# Mutating a nanobody against an IS200-like transposase domain

The starting design is a 116-residue nanobody that sits on a largely helical surface of its target, a transposase IS200-like domain-containing protein from Cytophagaceae. All structures and binding effects here are computed estimates, untested by experiment.

Target: MKKYTFQPQAYYHISRRVAENAVLFREHDDYIHFLFLYCRQVQPIARTFAYCLLPDSFHLLIQFRDIAALNRHLEKTGEAPDLLEESCCNYLENQLDAFVENYEKSIPAHEYVSAAERLTAEWRCEEIADAVLAAQFVHLLHLFPAYHLQIQPDTFWPYSSLHSLKSDRHTFVERDIVHRWFGGREAFIRDASQVQVEIS

Starting nanobody: EVQLVESGGGLVQAGGSLRLSCAASGSIFGLFIMGWYRQAPGKQRVVVASINFRGIAKYSNSVKGRFTISRDNAKNTVYLQMNSLKPEDTAVYYCWLYLIFKGFYWGQGTQVTVSS

Predicted complex (target, then binder):
């Protein structure tokens, strides 16, 4: 596993893929359980702007919270709130690893990624310079089902943040911030519709 | 291997215009974003503008309304039309390309100098 240099407040496109012969999600309930654990374990350490869950992988567009917020979270959980800038990279990496481990432990053994294949899987991380570029990644993540699964662009994929960003329902995604990146809700919806146009 | 070649920089008086070009050589397939960063002396790089494969453009607030990014689909070339230039626009401008699953590629940069 490579050590990643995660920084508070920085934006990242983060993904993880399991081995070719394994799946991360087999059925609807797996995706829902993953998102439930995500809200409990990752949301406290990062803002989420977009996500896409695929059968063998997931992709996140996030911004890690600042050190003060991370230390407040540690205090709420009864842990020592003493993170410093140079120590938080390991903390953030360990929290993401623990989240994935907790999800995988919750899957029945006959439907799982093998422990050996899981141990060799690594995070892929790309730092995103600012919100102007992050807005473009929102669009990219929502197109991954069409390109990764080789399905028609107009096929509905329920396990991405696209629907959360287009609706008024409660969501853990930072919808208001994302809409502001695009110039408002209507502008976001217009851009999303243009990106999702099928190539004839 | 993708290579990016920028052109169009130079010296211009405040209020003037320049057009930057960035041609991508090599194969570009699938989902991509192209755009421009700039870096002024002693400052960090900042994103100026980006355009995705569908032609949707995004701009930093400092250039919105003055700069226009565009793409020639047939030539794999992006342009940055810079109007109403100000001395604070003086920087090295870098073209960049993001390819899905491959990451970022960077140009060598072109100097833009705006005199008072």
């Amino acid at each position: 596993m490579k050590k990643y240099t995660f920084q508070p407040q920085a934006y990242y496109h983060i993904s993880r893929r399991v081995a070719e012969n394994a799946v991360l999600f087999r059925e609807h309930d797996d995706y829902i359980h993953f998102l439930f654990l995500y809200c409990r374990q990752v949301q406290p350490i990062a803002r989420t702007f977009a996500y896409c869950l695929l059968p063998d992988s997931f992709h996140l567009l996030i911004q890690f919270r600042d050190i003060a917020a991370l230390n407040r979270h540690l205090e709420k959980t009864g842990e020592a709130p003493d993170l410093l800038e140079e120590s938080c990279c390991n903390y953030l990496e360990n929290q993401l690893d623990a989240f994935v481990e907790n999800y995988e432990k919750s899957i029945p053994a006959h439907e799982y990624v093998s422990a050996a294949e899981r141990l060799t899987a690594e995070w892929r991380c790309e730092e995103i310079a600012d919100a102007v570029l992050a807005a473009q990644f929102v669009h990219l993540l929502h197109l991954f089902p069409a390109y990764h699964l080789q399905i028609q662009p107009d096929t509905f994929w329920p396990y991405s943040s696209l629907h959360s960003l287009k609706s008024d329902r409660h969501t853990f995604v930072e919808r208001d911030i994302v809409h502001r990146w695009f110039g408002g809700r209507e502008a976001f919806i217009r851009d999303a519709s243009q990106v999702q146009v099928e190539i004839s | 291997e993708v290579q990016l070649v920028e052109s169009g920089g130079g010296l211009v008086q405040a209020g003037g215009s320049l057009r930057l070009s960035c041609a991508a050589s090599g194969s570009i397939f699938g989902l991509f974003i192209m755009g421009w960063y700039r870096q002024a002396p002693g400052k960090q790089r900042v994103v100026v503008a980006s355009i995705n494969f569908r032609g949707i453009a995004k701009y930093s607030n400092s250039v919105k309304g003055r700069f226009t990014i565009s793409r020639d689909n047939a030539k794999n070339t992006v342009y940055l039309q810079m109007n109403s230039l100000k001395p604070e626009d003086t920087a090295v401008y870098y073209c960049w390309l993001y390819l899905i699953f491959k990451g970022f590629y960077w140009g060598q940069g072109t100097q833009v100098t705006v005199s008072s």

Numbering runs sequentially along each chain, without an antibody scheme. Every residue numbered above 116 belongs to the target.

The binder's CDR1 and CDR3 loops cover a hydrophobic stretch that includes target Leu133, Phe137 and Leu140. CDR2 hydrogen-bonds to target Gln136 and reaches the segment from Asp191 to Ile199, while framework Val47 rests against target Asp130 and Val132. Each variant is made from the best design so far, and its mutations carry forward only if it improves on that design.

## K58N + G103R

In which direction does K58N + G103R shift affinity?

Result: Downward; predicted affinity drops sharply. No reliable bound pose emerges, so the new contacts are unknown. Binder Lys58 lies against target Gln136 and Phe182 and forms a salt bridge with Asp191, which asparagine cannot do. Binder Arg103 also adds bulk and positive charge near target Arg124. Either could be responsible.

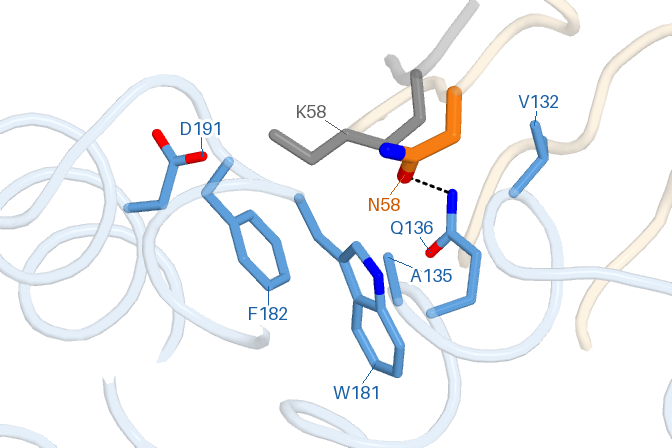
K58N beside target Gln136, Phe182 and Asp191, with the old side chain gray, the new one orange and target residues blue. Throughout, dashed lines are the polar contacts of just the one model drawn; only those that persist from model to model count as bonds in the text.

## S50N + I56K + Y59F

Does S50N + I56K + Y59F leave the target bound more firmly?

Result: No, less firmly, as modelled. Binder Lys56 keeps the backbone hydrogen bond to target Gln136 but loses isoleucine's packing against Asp191, Gln194 and Val195, a plausible cost. Target Asp191 also switches its salt bridge from binder Lys58 to Arg54. Binder Asn50 still bonds to Gln136, and position 59 stays peripheral.

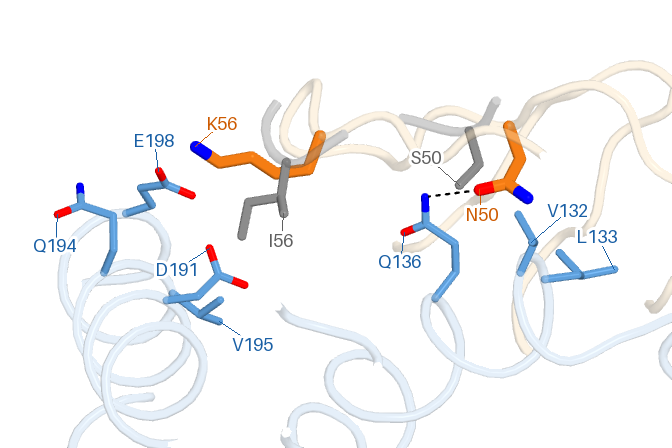
I56K and S50N with target Gln136, Asp191, Gln194 and Val195.

## N52F + F101D

Is N52F + F101D an improvement over the starting design?

Result: Yes, a large predicted improvement, and both mutations carry forward. Binder Phe52 trades a hydrogen bond to target Gln136 for packing against His139, Leu140, Leu143 and Val195. Binder Asp101 loses a backbone hydrogen bond to target Arg124 but places negative charge near it and target Arg17. Hydrophobic burial, charge attraction or both may contribute.

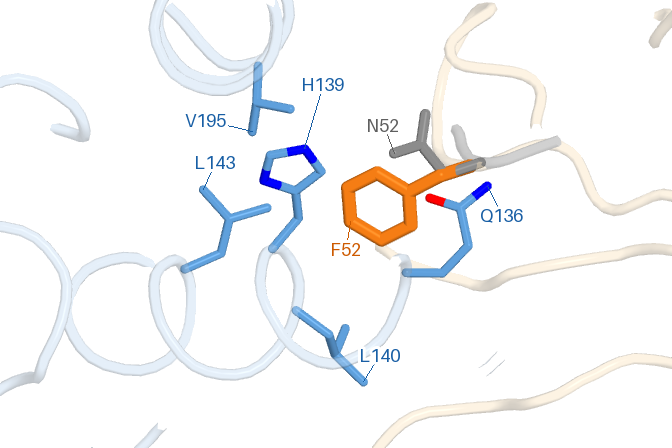
N52F among target Gln136, His139, Leu140, Leu143 and Val195.

## F52Y + F53V + G55V

If we make F52Y + F53V + G55V, do we lose affinity?

Result: Yes, predicted affinity falls. Binder Tyr52 loses contact with target His139, and the smaller Val53 keeps Glu198 but no longer reaches Ile199. Binder Val55 adds packing against Gln194 and Glu198, apparently without making up the difference.

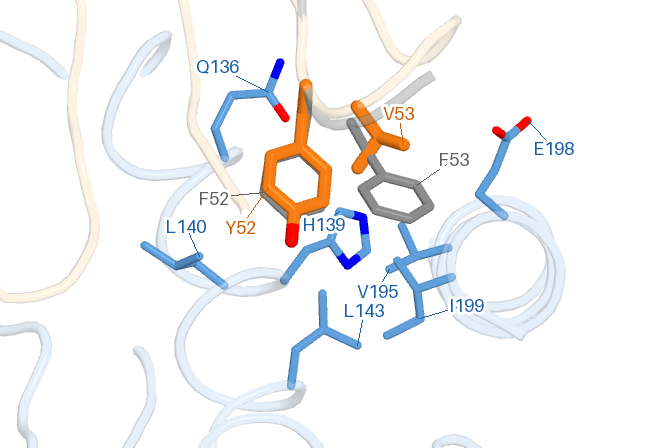
F52Y and F53V with target His139, Leu143, Glu198 and Ile199.

## R54F + K58Y + L99I

Which way does R54F + K58Y + L99I move affinity?

Result: Steeply downward, by prediction. Binder Phe54 gains packing against target Val195 and Glu198, and Tyr58 replaces the salt bridge with hydrogen bonds to His139 and Asp191. Their binder neighbors suffer, however: Phe52 loses Leu143, Phe53 loses Glu198, and Ile56 loses its backbone bond to Gln136. Binder Ile99 makes no lasting contact. Two more rings may overcrowd a loop already carrying Phe52 and Phe53.

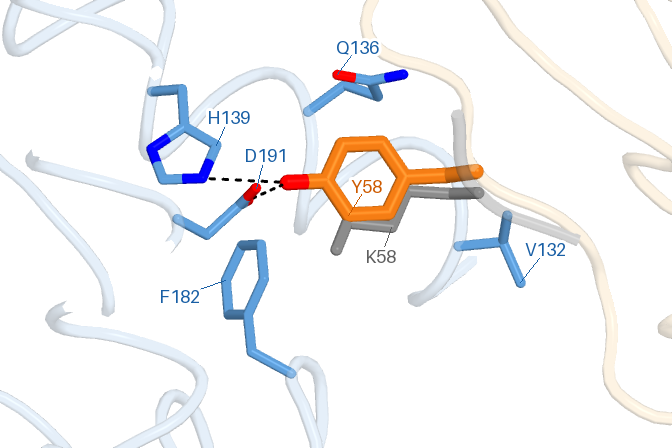
K58Y with target Gln136, His139, Phe182 and Asp191.

## I33P + I56L + Y98L

Is the target held more firmly after I33P + I56L + Y98L?

Result: No, far less firmly in the prediction, with no dependable pose. Leucine cannot reproduce binder Tyr98's hydrogen bond to target Glu126 and may fit Phe137 and Leu140 less well. Proline could distort the binder where Ile33 meets Gln136 and Phe137, and Leu56 changes the shape facing Gln194 and Val195. These effects cannot be separated.

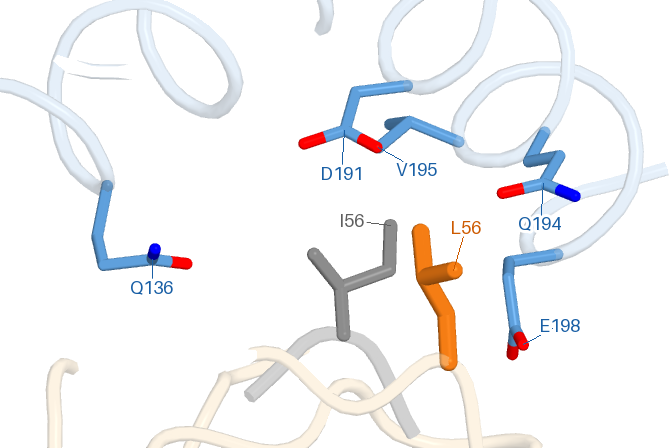
I56L near target Gln136, Gln194 and Val195.

## I56V + F104L

Does I56V + F104L improve on the best design so far?

Result: No, it is predicted to be a large step backward. Binder Phe104 nestles against target Ile128, Leu133 and Phe137, whereas Leu104 only grazes Glu126 and Glu127. Binder Val56 retains its packing, but its backbone bond moves from Gln136 to Glu198, and binder Tyr98 loses its bond to Glu126. Both loops appear to lose anchors.

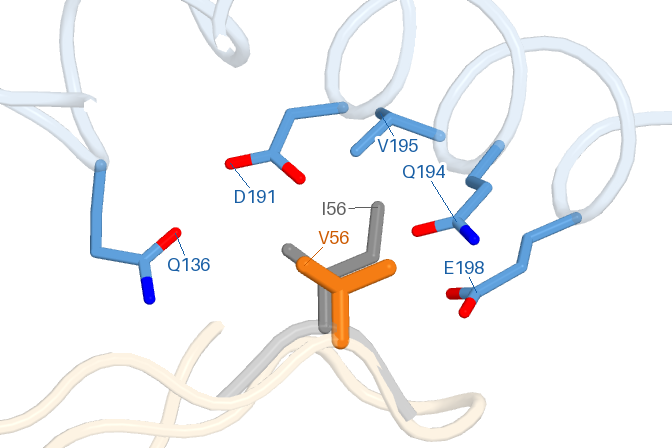
I56V with target Gln136, Gln194, Val195 and Glu198.

## I51V + Y59R + F104I

Does I51V + Y59R + F104I cost affinity?

Result: Yes, computed affinity falls. Binder Ile104 holds none of phenylalanine's hydrophobic contacts, and binder Leu31 loses target Ile199. Positions 51 and 59 hardly meet the target before or after, so the missing ring is the likeliest cause.

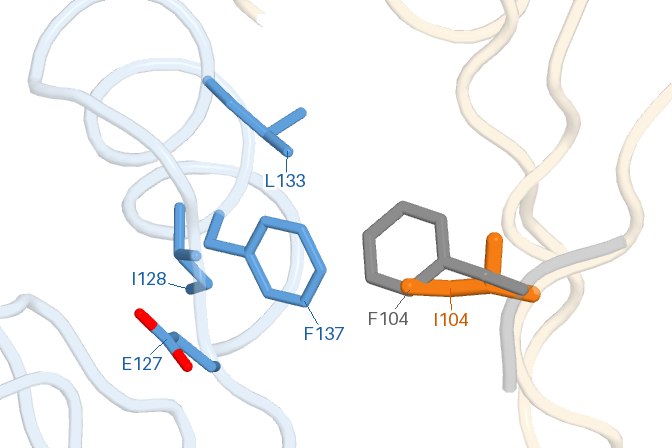
F104I beside target Ile128, Leu133 and Phe137.

## R54H + Y98K + F104L

In which direction does R54H + Y98K + F104L shift affinity?

Result: Downward; predicted affinity drops greatly, and the pose is uncertain. Binder Arg54 only brushes target Glu198, but Tyr98 and Phe104 both press against Phe137 and its hydrophobic neighbors. Removing both rings probably costs more than any attraction between lysine and target Glu126 could repay.

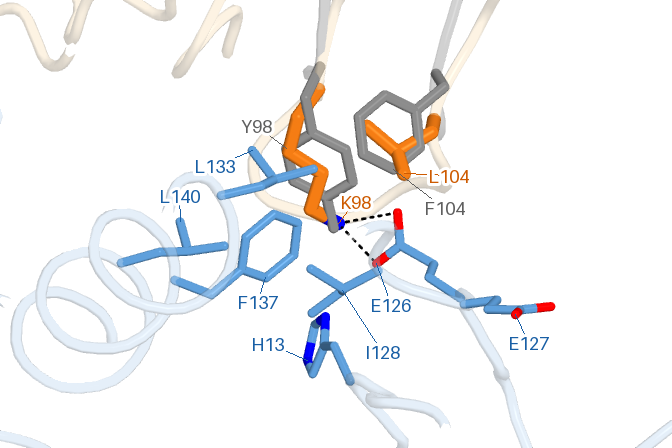
Y98K and F104L with target Glu126, Leu133, Phe137 and Leu140.

## F29S + F52G + K58R

Would F29S + F52G + K58R bind the target more firmly?

Result: No, the expected binding is weaker. Glycine removes the binder ring that covers target His139, Leu140, Leu143 and Val195, and binder Phe53 shifts from Glu198 and Ile199 to Val195. Binder Arg58 preserves the Asp191 salt bridge and position 29 has no stable contact, which points toward F52G as the main cost.

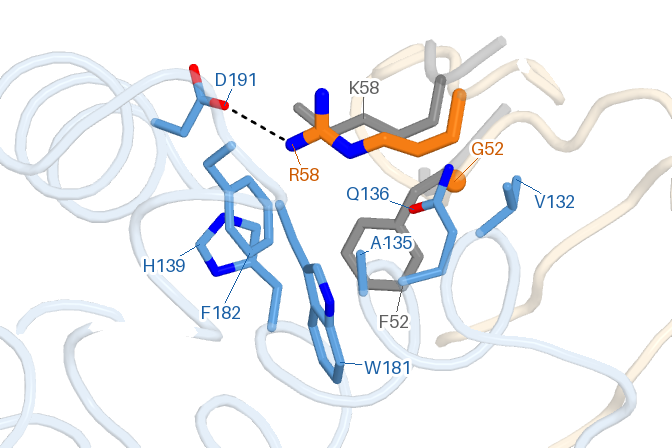
K58R and F52G with target Gln136, His139, Phe182 and Asp191.

## F52L + Y98L + G103L

Is F52L + Y98L + G103L an improvement for binding?

Result: No, it is a major predicted setback, without a trustworthy pose. Two well-packed binder rings disappear, along with the hydroxyl that can bond to target Glu126. Binder Leu103 also adds bulk near Arg124 and Glu126. Hydrophobic character alone seems insufficient, though no single mutation can be blamed.

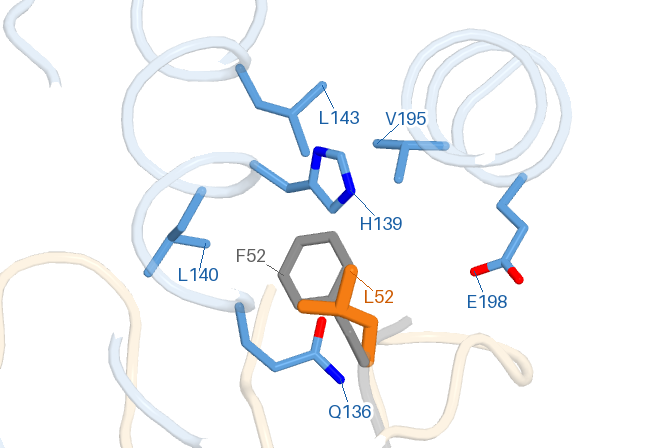
F52L near target His139, Leu140, Leu143 and Val195.

## F52N + K58Y + L99I

If we make F52N + K58Y + L99I, do we lose affinity?

Result: No, we gain predicted affinity, and this becomes the best design so far. Binder Asn52 gives up hydrophobic packing and regains its hydrogen bond to target Gln136. Binder Tyr58 lies against Ala135, Gln136, His139 and Phe182, bonding to His139 and Asp191 in place of the salt bridge. Binder Ile99 still has no stable contact.

K58Y + L99I fares much worse alongside binder Phe52 and Phe54, suggesting that the rest of CDR2 matters to the outcome.

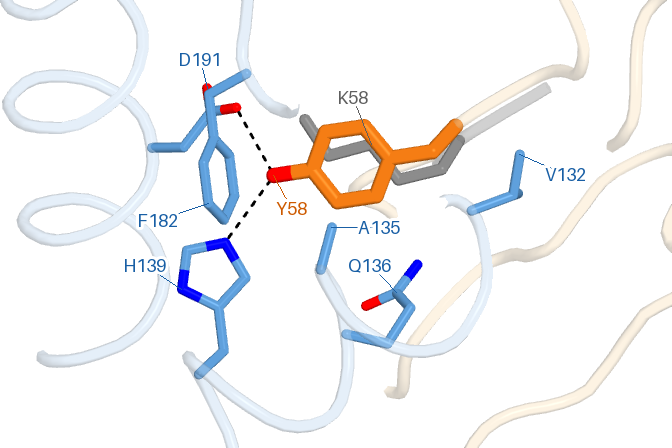
K58Y among target Ala135, Gln136, His139, Phe182 and Asp191.

## L31V + R54F + W96M

Which way does L31V + R54F + W96M move affinity?

Result: Upward; predicted affinity rises, and all three carry forward. Binder Arg54 packs only against target Val195, while Phe54 also reaches Leu143, Glu198 and Ile199. Binder Val31 withdraws from Leu140, Leu143 and Tyr147, but neighboring Phe32 takes over both leucines. Binder Met96 has less contact with Leu133 than tryptophan does, and framework Tyr37 gains a hydrogen bond to Asp130.

Phe54 may fit better with the small Asn52 nearby, although its contribution is not isolated.

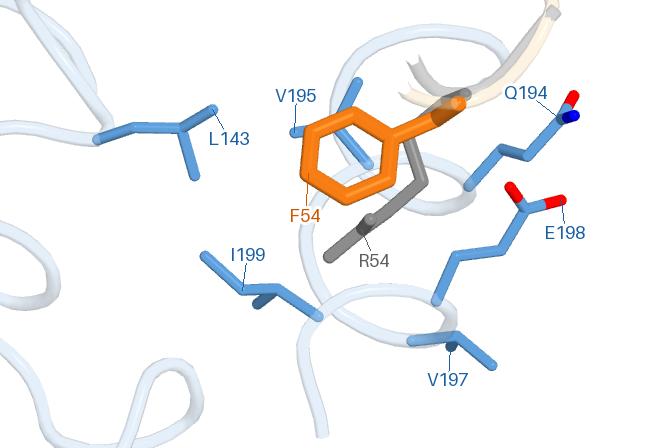
R54F with target Leu143, Val195, Glu198 and Ile199.

## F29H + F32L + Y58H

Does F29H + F32L + Y58H leave the target bound more firmly?

Result: No, less firmly, as computed. Binder Leu32 keeps target Leu140 but loses Leu143. The shorter binder His58 bonds to the Trp181 backbone in place of tyrosine's partners, His139 and Asp191. Position 29 is marginal throughout, so reduced reach at 32 or 58 is a reasonable explanation.

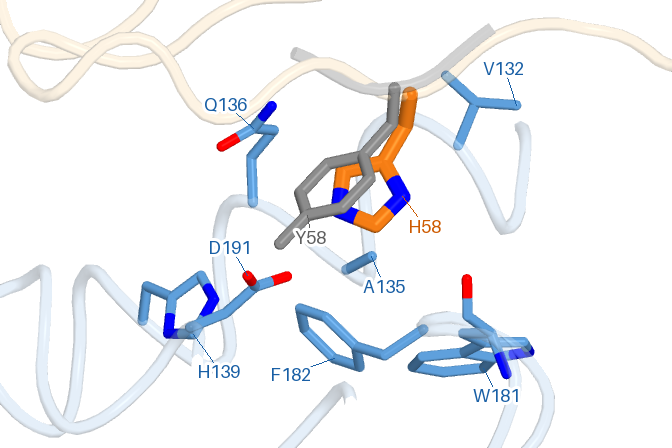
Y58H with target His139, Trp181, Phe182 and Asp191.

## I56Q + F104Q

Is I56Q + F104Q an improvement over the best design so far?

Result: No, it is a predicted step backward. Binder Gln56 and Gln104 gain hydrogen bonds to the target backbone at Asp191 and Glu127, respectively. However, position 56 loses Gln194, and position 104 loses Leu133 and Phe137. The new bonds compete with water and probably cannot repay the lost packing.

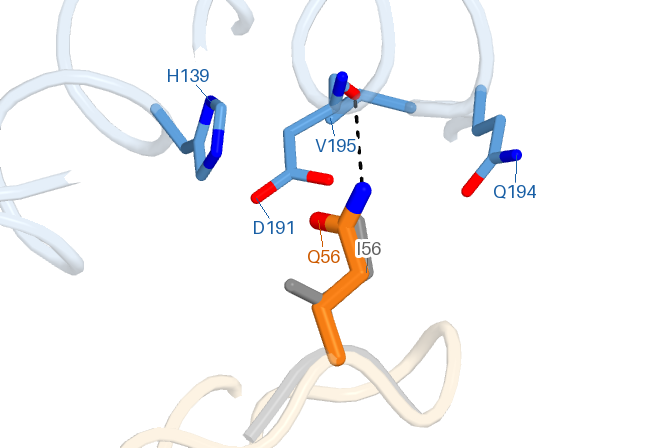
I56Q beside target Asp191, Gln194 and Val195.

## I33D + Y59D + Y98L

Do we lose affinity with I33D + Y59D + Y98L?

Result: Yes, predicted affinity falls sharply, and no convincing pose remains. Binder Asp33 puts a charge where isoleucine meets target Leu133, Gln136 and Phe137, probably an expensive burial. Position 59 is peripheral. Binder Tyr98 is missing again, and every variant replacing it lacks a reliable pose, although none replaces it alone.

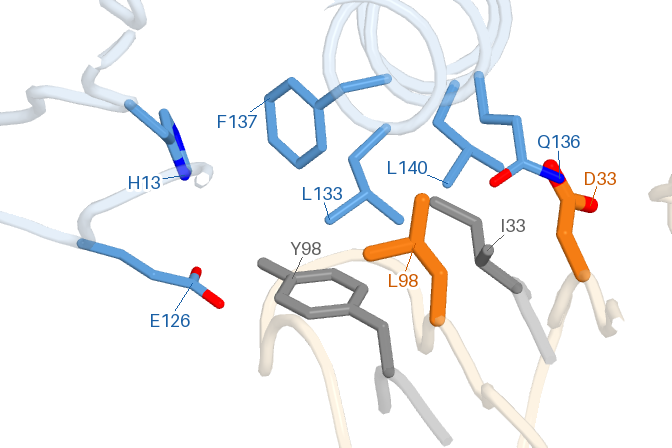
Y98L and I33D with target Glu126, Leu133, Phe137 and Leu140.

## F54R + Y58A + M96W

In which direction does F54R + Y58A + M96W shift affinity?

Result: Downward; affinity is expected to drop. Binder Arg54 retains only target Val195 from phenylalanine's patch, and Ala58 gives up tyrosine's packing and hydrogen bonds. Binder Trp96 recovers Leu133, while Tyr37 loses its bond to Asp130. The CDR2 losses likely outweigh the recovered contact.

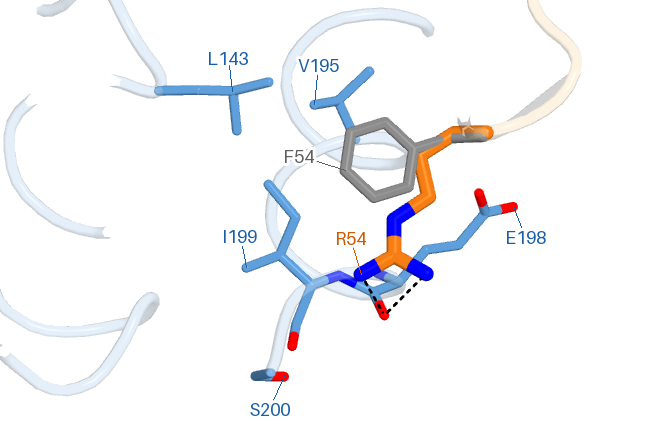
F54R with target Leu143, Val195, Glu198 and Ile199.

## The final design and what the target wants

The best design overall is the L31V + R54F + W96M variant, predicted to bind far better than the start. Its full set of mutations is L31V + R54F + K58Y + W96M + L99I + F101D.

Final nanobody: EVQLVESGGGLVQAGGSLRLSCAASGSIFGVFIMGWYRQAPGKQRVVVASINFFGIAYYSNSVKGRFTISRDNAKNTVYLQMNSLKPEDTAVYYCMLYIIDKGFYWGQGTQVTVSS

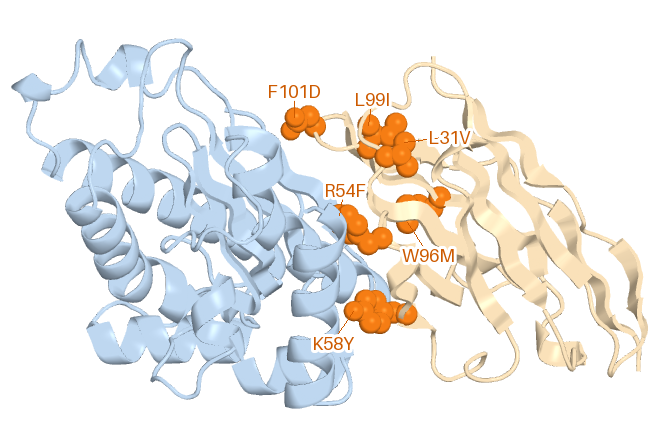
The final complex, with the target pale blue, the binder pale orange and side chains that differ from the start as orange spheres.

The predictions favor hydrophobic cover for target Leu133, Phe137, Leu140 and Leu143, supplied by binder Phe32, Ile33, Tyr98, Ile100 and Phe104. Aromatic rings appear especially valuable at 98 and 104, with Tyr98 also bonding to target Glu126.

In CDR2, they favor small polar side chains at 50 and 52, which join the Ile56 backbone in bonding to target Gln136. Around these, binder Phe54 covers target Leu143, Val195 and Ile199, and Tyr58 combines packing with hydrogen bonds to His139 and Asp191. Phe52 with Arg54 and Lys58 is an alternative binder arrangement that also fares well. Framework Tyr37 and Val47 hold the edge at target Asp130 and Val132.

The predictions disfavor aromatic rings at 52, 53, 54 and 58 all at once, nonaromatic replacements at 98 or 104, proline or aspartate at 33, and long polar side chains at 56. Because every variant combines mutations, these preferences are inferences that may depend on the neighboring residues.